The nanobody covered a stretch of beta strands and the neighbouring helix on its target, a putative RNase H-like HicB family nuclease from bacteria, or possibly one domain of it. This surface offered exposed backbone and hydrophobic side chains, bordered by acidic residues. All structures and binding predictions here came from computation, not measurement.

Target sequence: MKGYVVVFEGDEASGYSAYSPDLPGVIAAGDTRGETEQLMWEAMIEHVAALREMGESVPEPATCADATVVDISAA

Starting nanobody: QVQLVESGGGVVQTGDSLMLSCTVSGHISRFAVYGWFRQTPRKQREFVAAISNIGDITIYGNSVKGRFTVSRDNAKNMVYLRMNSLKPEDTAVYFCAVEEGRRLLFFLPENYNYWGQGTQVTVSS

The two are predicted to dock like this:
């Protein structure tokens, strides 16, 4: 599978932000998770297009991501 | 009314190190990117380095990667550029800039909303 991992942070009260480990130099921010996802999609496309126009290499997707919840309250 | 003031420029010799500071005043969204750009009289502004407000994500221009480090101190509202192993081709006016918005593209100068007046760095042979 060839895709860029996007990490979303935040909540409804403080807003959301997004970044991609394999595409440093672009982030998005929005009021909702869905808005932020759309903004990040648009920003990543714009970022990659700008890199290509400047003759820069576009980083390949390389990060695999997983998430788990670790409960340390019982320690 | 965001204001940016650069300091720390000067004349140094090839191989020296120098640290630039940028004092940021006014209200800045937590969704912001702080950038350093440089310019000589005959060229467009060149991207040097940037750091995001969230996540402290950094990116560097190819000509300075490995030699320059961008950092910030949020408590002091300061952004820094540490420049090591300076070369004559690093001679330029260095500008601090801030980008705020919903889509933050670190290396594009046209996306930055606020700019400082610049500080001269001159590297002698």
């Amino acid at each position: 599978m060839k895709g860029y991992v996007v990490v979303f942070e935040g909540d409804e009260a403080s807003g959301y932000s997004a970044y991609s480990p394999d595409l440093p130099g672009v982030i998005a921010a929005g009021d909702t998770r869905g808005e932020t996802e759309q903004l990040m999609w648009e920003a990543m496309i714009e970022h990659v297009a700008a890199l290509r126009e400047m003759g820069e290499s576009v980083p390949e997707p390389a990060t695999c991501a997983d998430a788990t919840v670790v409960d340390i309250s019982a320690a | 009314q965001v204001q940016l003031v650069e300091s720390g420029g000067g004349v140094v010799q090839t191989g020296d190190s120098l640290m630039l500071s940028c004092t940021v005043s006014g209200h800045i969204s937590r969704f912001a990117v702080y950038g350093w750009f440089r310019q000589t009289p005959r060229k467009q502004r060149e991207f040097v380095a940037a750091i995001s407000n969230i996540g402290d994500i950094t990116i560097y221009g190819n000509s300075v990667k490995g030699r320059f480090t961008v950092s910030r101190d949020n408590a002091k509202n300061m952004v820094y550029l540490r420049m090591n192993s300076l070369k004559p081709e690093d001679t330029a006016v260095y500008f601090c800039a801030v980008e705020e918005g919903r889509r933050l593209l670190f290396f594009l100068p046209e996306n930055y909303n606020y700019w400082g007046q610049g500080t001269q760095v001159t590297v002698s042979s």

Numbering runs sequentially along each chain and follows no antibody scheme. At the start, the binder's CDR3 formed backbone hydrogen bonds with target G25, I27 and A29 and laid side chains along the helix, while CDR1 and CDR2 met the strands. Every mutation below was in the binder, and each variant was built on and compared with the best design so far, the incumbent.

The first variant was S52N+L105F+F106Y. In CDR2, S52 grazed target I27; in CDR3, L105 lay against target V26, A43, E46 and H47, and F106 covered G25 through I27. The combination was expected to reduce affinity greatly. No reliable pose emerged, so crowding between strand and helix was only a possible explanation.

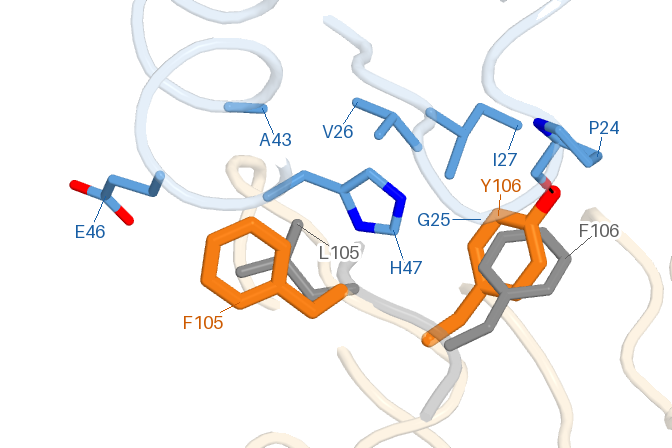
L105F and F106Y near target V26, I27 and H47, with old side chains gray, new ones orange and target residues blue. Throughout, dashed lines are the polar contacts of just the one model drawn; the text goes by what most predictions agree on, which may be fewer bonds.

In F31Y+N53D+G55R, CDR1's F31 had rested on target S17 and A29, while CDR2's N53 and G55 had no lasting contacts. This variant was expected to enhance affinity and became the incumbent. R55 formed a salt bridge with target E9 and both packed against and hydrogen-bonded to Y19. Y31 kept A29, and D53 made no steady contact. Binder I54 also settled onto target S17 and I27, and R30 traded the S14 backbone for a salt bridge with target D31. The broader CDR2 contact plausibly helped, though no mutation was isolated.

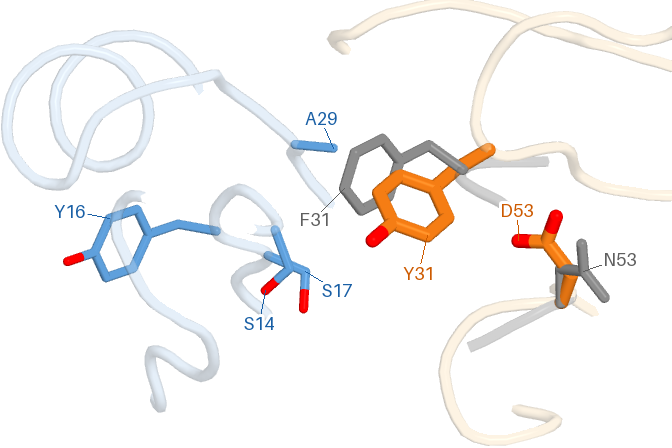
F31Y and N53D with target S14, Y16, S17 and A29.

F106L replaced the CDR3 ring lying over target G25, V26 and I27. It was expected to reduce affinity. Leucine kept the backbone bond to G25 but missed V26, and binder F107 lost target A50, suggesting that the ring supported nearby packing in this incumbent.

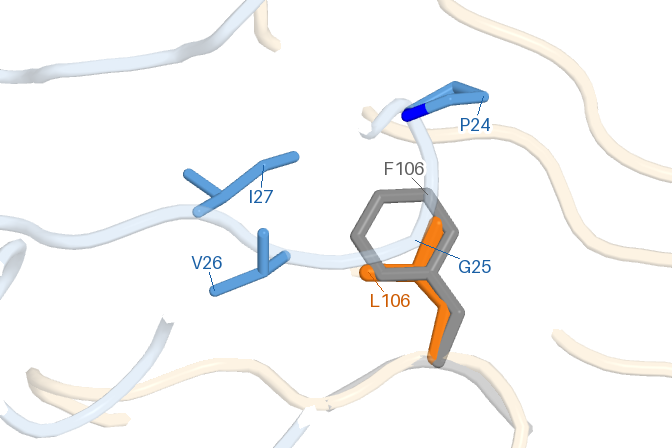
F106L beside target P24, G25, V26 and I27.

R30Y removed the CDR1 arginine paired with target D31. Lower affinity was expected. Tyrosine found no steady partner, so the mutation apparently gave up a charge pair for nothing in return.

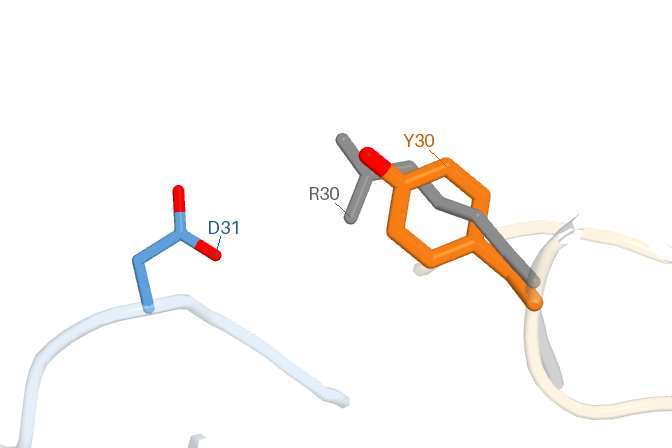
R30Y beside target D31.

S52N+R55N+R102Y changed the serine near target I27, the arginine on E9 and Y19, and CDR3's R102, which bonded to the A29 backbone, paired with E35 and lay on L39. The expected result was a large reduction in affinity. The complex could not be modelled with confidence; removing positive charges that faced acidic residues may have contributed.

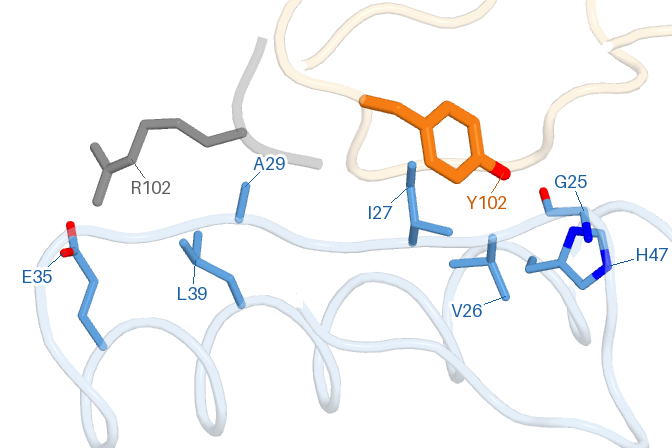
R102Y laid onto the earlier design's pose, near target A29, E35 and L39.

R30I+R102L+F107R replaced the partners of target D31 and E35, along with the CDR3 ring on target H47, A50, L51 and M54. Affinity was expected to fall steeply, and the pose was uncertain. A likely difficulty was mismatched chemistry, with hydrocarbon facing acids and a charge facing a largely hydrophobic patch.

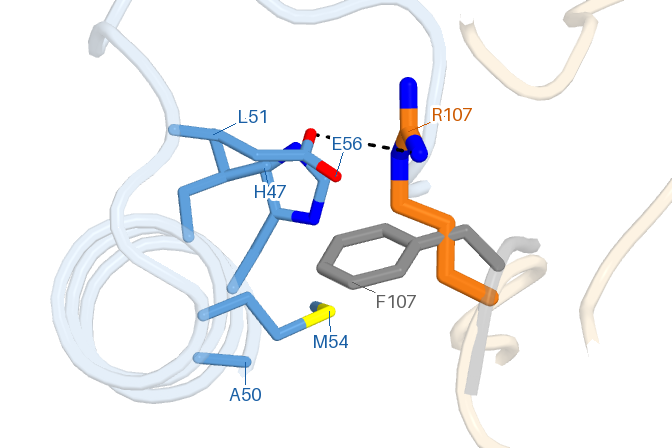
F107R with target H47, A50, L51 and M54.

Y31R+L104Y+F106Y altered Y31, on target A29, and the CDR3 residues bonded to the backbones of target I27 and G25. It was expected to reduce affinity sharply. The binder shifted: Y104 moved to target E46, Y106 moved to H47, R31 only brushed target D31, and R55 lost E9. The loss of backbone pairing suggested that CDR3 had slipped off the strand.

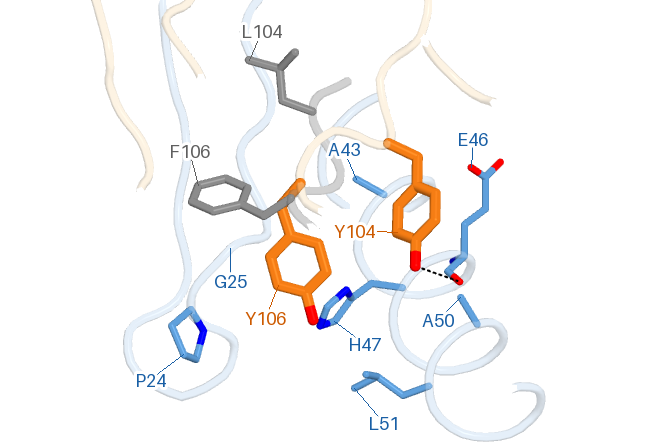
F106Y and L104Y with target G25, E46 and H47.

I57K put a charge where CDR2's isoleucine rested on target Y19. This single mutation was expected to reduce affinity greatly. Lysine still touched Y19, but binder R55 lost its hold on that ring and F106 lost target V26. A second positive charge so near R55 may have unsettled the packing.

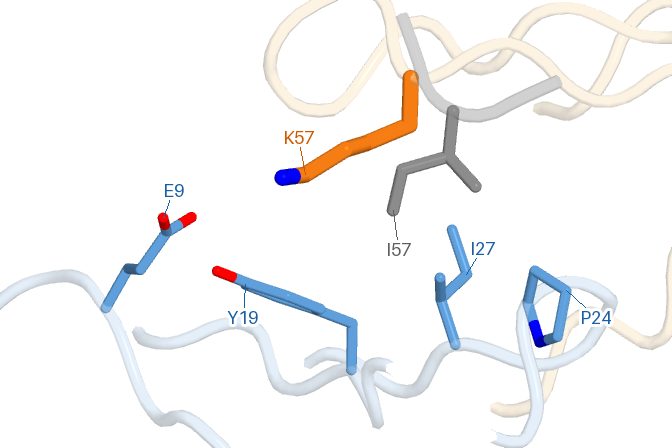
I57K with target E9, Y19, P24 and I27.

R103I replaced a CDR3 arginine that lay on target L39 and A43 and formed salt bridges with E42 and E46. The mutation was expected to enhance affinity and was carried forward. Isoleucine kept L39 and A43 without either salt bridge. Exposed charge pairs often contribute little, and a compact hydrophobic side chain probably suited this part of the helix better.

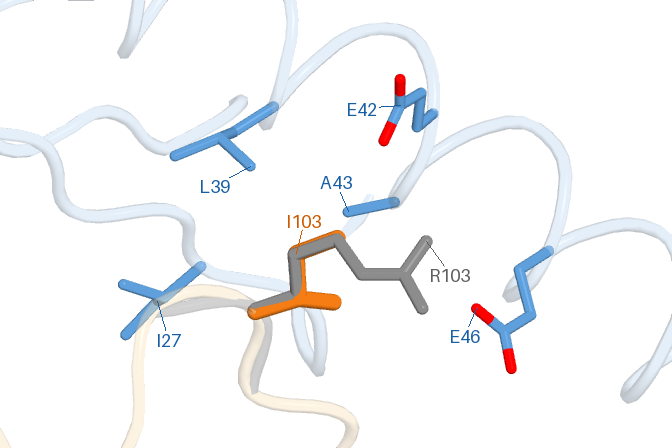
R103I with target L39, E42, A43 and E46.

In I59M+I103L+L105T, binder I59 had covered target P24 and G25, I103 had covered L39 and A43, and L105 had reached V26, E46 and H47. A large reduction in affinity was expected. M59 traded P24 for H47, L103 traded L39 for E42, and T105 retained only V26. Threonine was probably too short to span strand and helix, though the other mutations could share the blame.

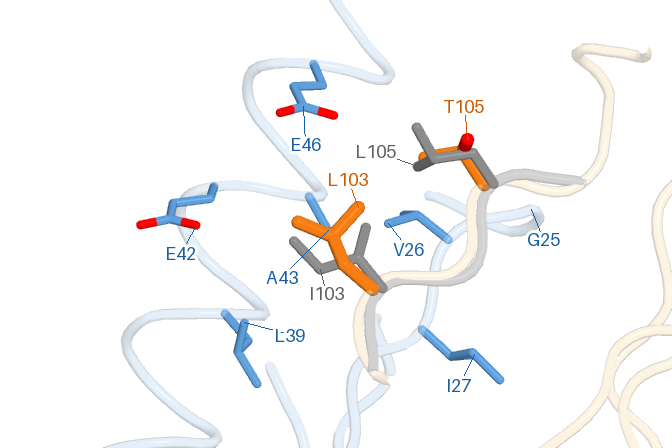
L105T and I103L with target V26, L39, E42 and A43.

I54N+L104S+F107Y changed binder I54, on target S17 and I27; L104, also on I27; and F107, on H47 and L51. Together they were expected to reduce affinity substantially. There was no dependable pose to inspect, but each added polarity at a hydrophobic contact, which may have been the cost.

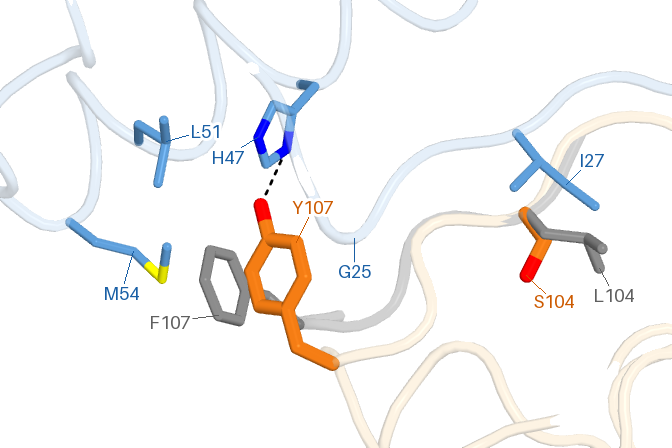
F107Y and L104S with target I27, H47, L51 and M54.

I54V shortened the CDR2 side chain on target S17 and I27. Affinity was expected to stay about the same, and the incumbent stood. Valine kept I27 and let go of S17, which suggested that the S17 contact was dispensable.

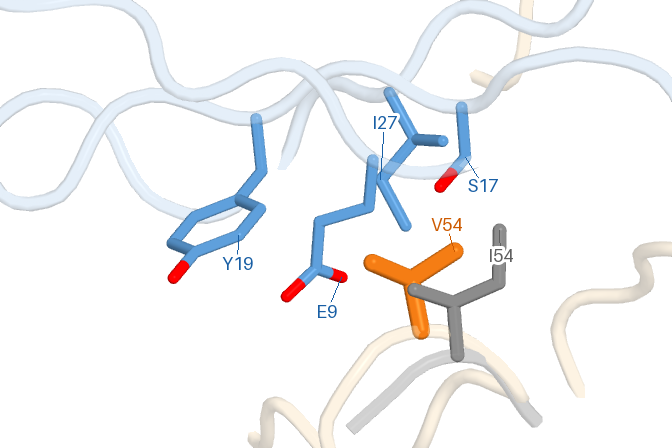
I54V with target S17, Y19 and I27.

R30K+L104I+L108Q changed the partner of target D31 and the CDR3 leucines on target I27 and A50. Much lower affinity was expected. K30 only grazed target S14, I104 kept its backbone bond but no longer packed on I27, and Q108 scarcely reached A50. Binder I59 also lost target G25. These losses may have added up, even though two of the swaps were conservative.

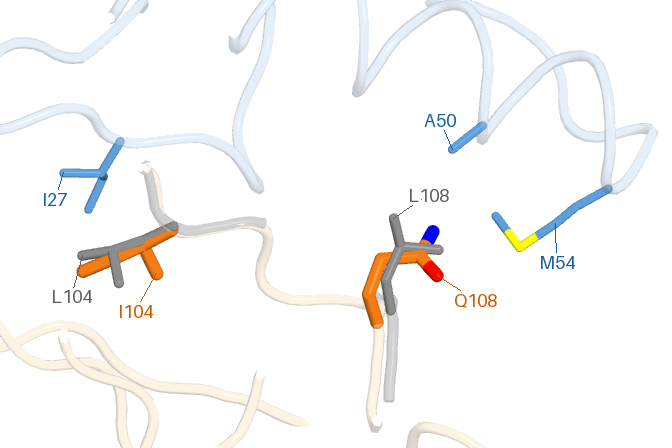
L104I and L108Q with target I27, A50 and M54.

G101R+R102I+L108F altered CDR3's G101, just touching target A29; R102, on A29, E35 and L39; and L108, on A50. This set was expected to reduce affinity greatly and gave no trustworthy pose. Losing the E35 salt bridge or the glycine's flexibility could have been responsible.

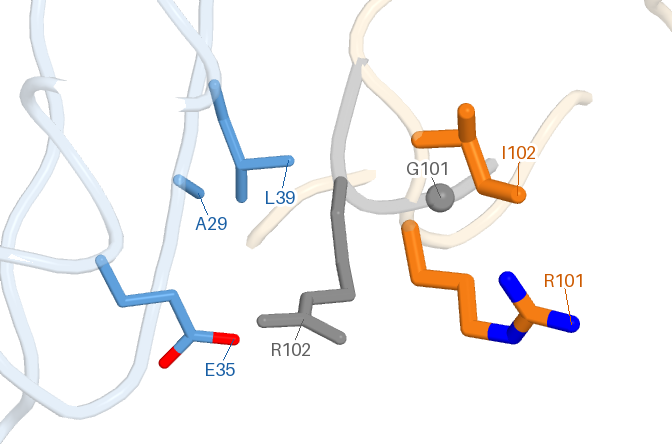
R102I and G101R with target A29, E35 and L39.

R30Y+S52T+R55F replaced the arginines paired with target D31 and E9, and the serine near I27. The expectation was a steep drop in affinity. Yet Y30 reached target A29, T52 packed on I27, and F55 spread across E9, S17, A18, Y19 and I27. Both arginines' salt bridges were gone, although binder R102 picked up target D31, and I59 lost G25. The contacts did not clearly explain a loss this large.

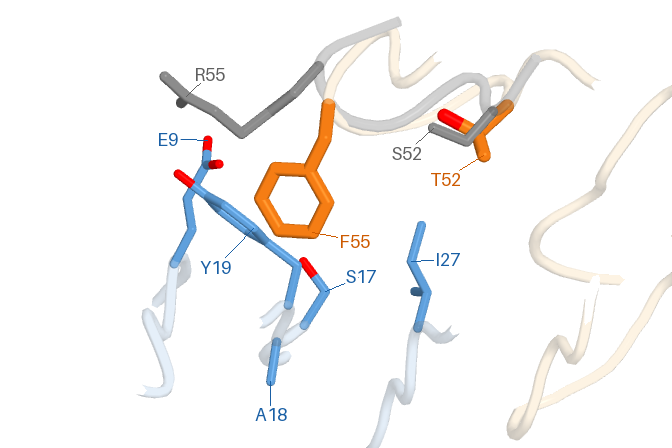
R55F and S52T with target E9, S17, Y19 and I27.

R30N+R55Y+I103V replaced the same arginines and trimmed the isoleucine on target L39 and A43. Little change in affinity was expected, and the variant was not kept. N30 had no steady contact, V103 retained only L39, and binder R102 lost L39. Y55, however, covered target E9, S17, Y19 and I27 and hydrogen-bonded to S17, perhaps offsetting those losses. Neither arginine therefore appeared indispensable.

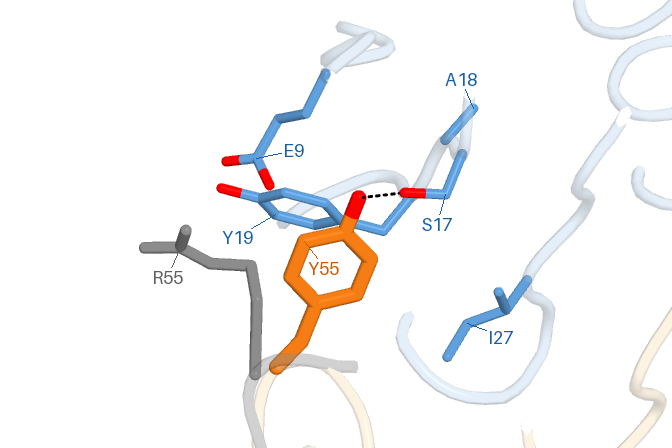
R55Y with target E9, S17, Y19 and I27.

I54V+F107M+N111K changed binder I54, on target S17 and I27; F107, on H47 and L51; and CDR3's N111, which had no lasting contact. It was expected to enhance affinity and took over as incumbent. V54 lay on target Y19 and I27, M107 on L51 and M54, and K111 just reached E46. Since I54V alone had been neutral, methionine's flexible fit or lysine's charge near the acidic helix seemed the likelier cause.

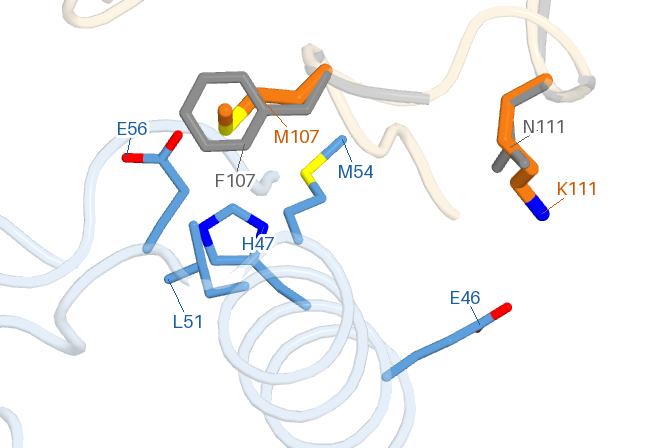
F107M and N111K with target E46, H47, L51 and M54.

Y31R+V54A+F106Y changed binder Y31, on target S17 and A29; V54, on Y19 and I27; and F106, on G25 through I27. Affinity was expected to be greatly reduced. Y106 preserved the ring's contacts and K111 paired with target E46, but R31 kept only A29 and A54 lost touch with the target. Binder I57 and I59 also lost target P24 and G25, respectively, so looser CDR2 packing may have contributed.

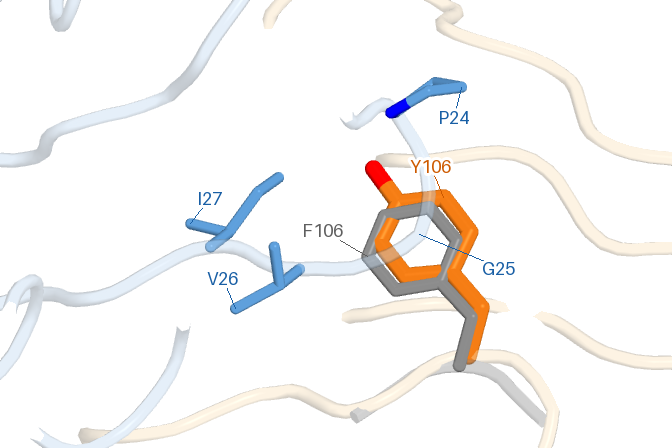
F106Y with target P24, G25, V26 and I27.

F106L was tried again on this incumbent, where the ring still covered target G25, V26 and I27. This time affinity was expected to be essentially unchanged, and the incumbent remained. Leucine again missed V26, while binder V54 gained target S17 and I59 lost G25. The ring's value seemed to depend on its surroundings, possibly including residue 107.

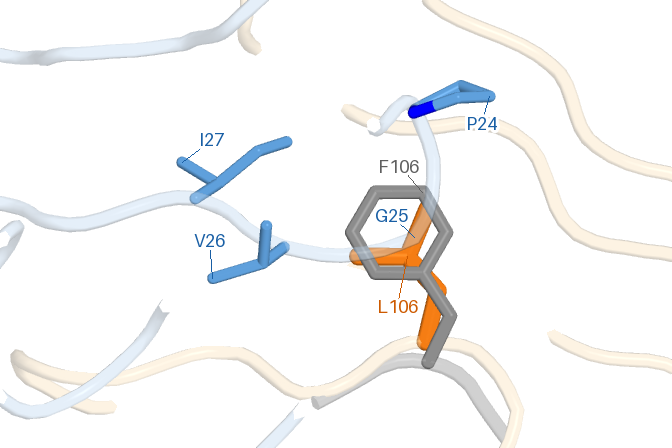
F106L near target G25, V26 and I27.

The best design overall carried F31Y+N53D+I54V+G55R+R103I+F107M+N111K. It was expected to enhance affinity greatly over the start, and its interface was modelled with confidence.

Final nanobody: QVQLVESGGGVVQTGDSLMLSCTVSGHISRYAVYGWFRQTPRKQREFVAAISDVRDITIYGNSVKGRFTVSRDNAKNMVYLRMNSLKPEDTAVYFCAVEEGRILLFMLPEKYNYWGQGTQVTVSS

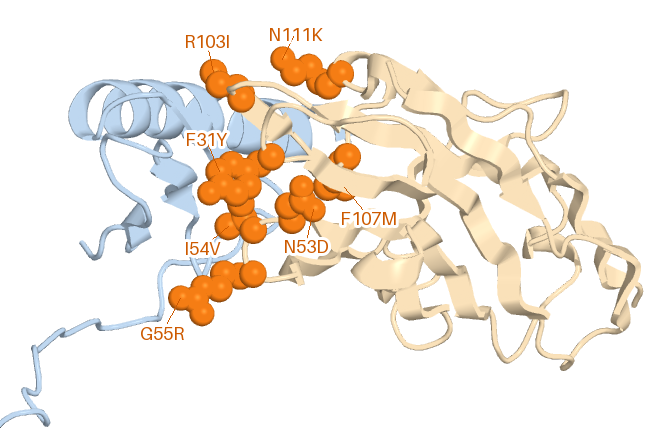
The whole final complex, with the target pale blue, the binder pale orange and side chains that differ from the start as orange spheres.

The predictions favored a CDR3 whose residues 102, 104 and 106 paired with the backbone of target A29, I27 and G25, and whose hydrophobic side chains covered strand and helix. That meant isoleucine at binder 103 for target L39 and A43, leucines at 104, 105 and 108 for I27, V26 and A50, and methionine at 107 for L51 and M54. Phenylalanine was the safer choice at 106, with leucine tolerated in one background. In CDR2, they favored valine or isoleucine at 54 and isoleucines at 57 and 59, covering target I27, Y19, P24 and G25.

Positive charge was favored at the acidic borders, with binder R30 facing target D31, R55 facing E9 and R102 facing E35, although asparagine at 30 and tyrosine at 55 were tolerated in combination. The clearest things to avoid were lysine at 57 and, less severely, tyrosine at 30. Variants that replaced R102, L104 or L105, or put tyrosine at 106, all fared poorly, but each carried other mutations too. Extra salt bridges were not always an advantage: over target L39 and A43, the predictions preferred a compact hydrophobic side chain.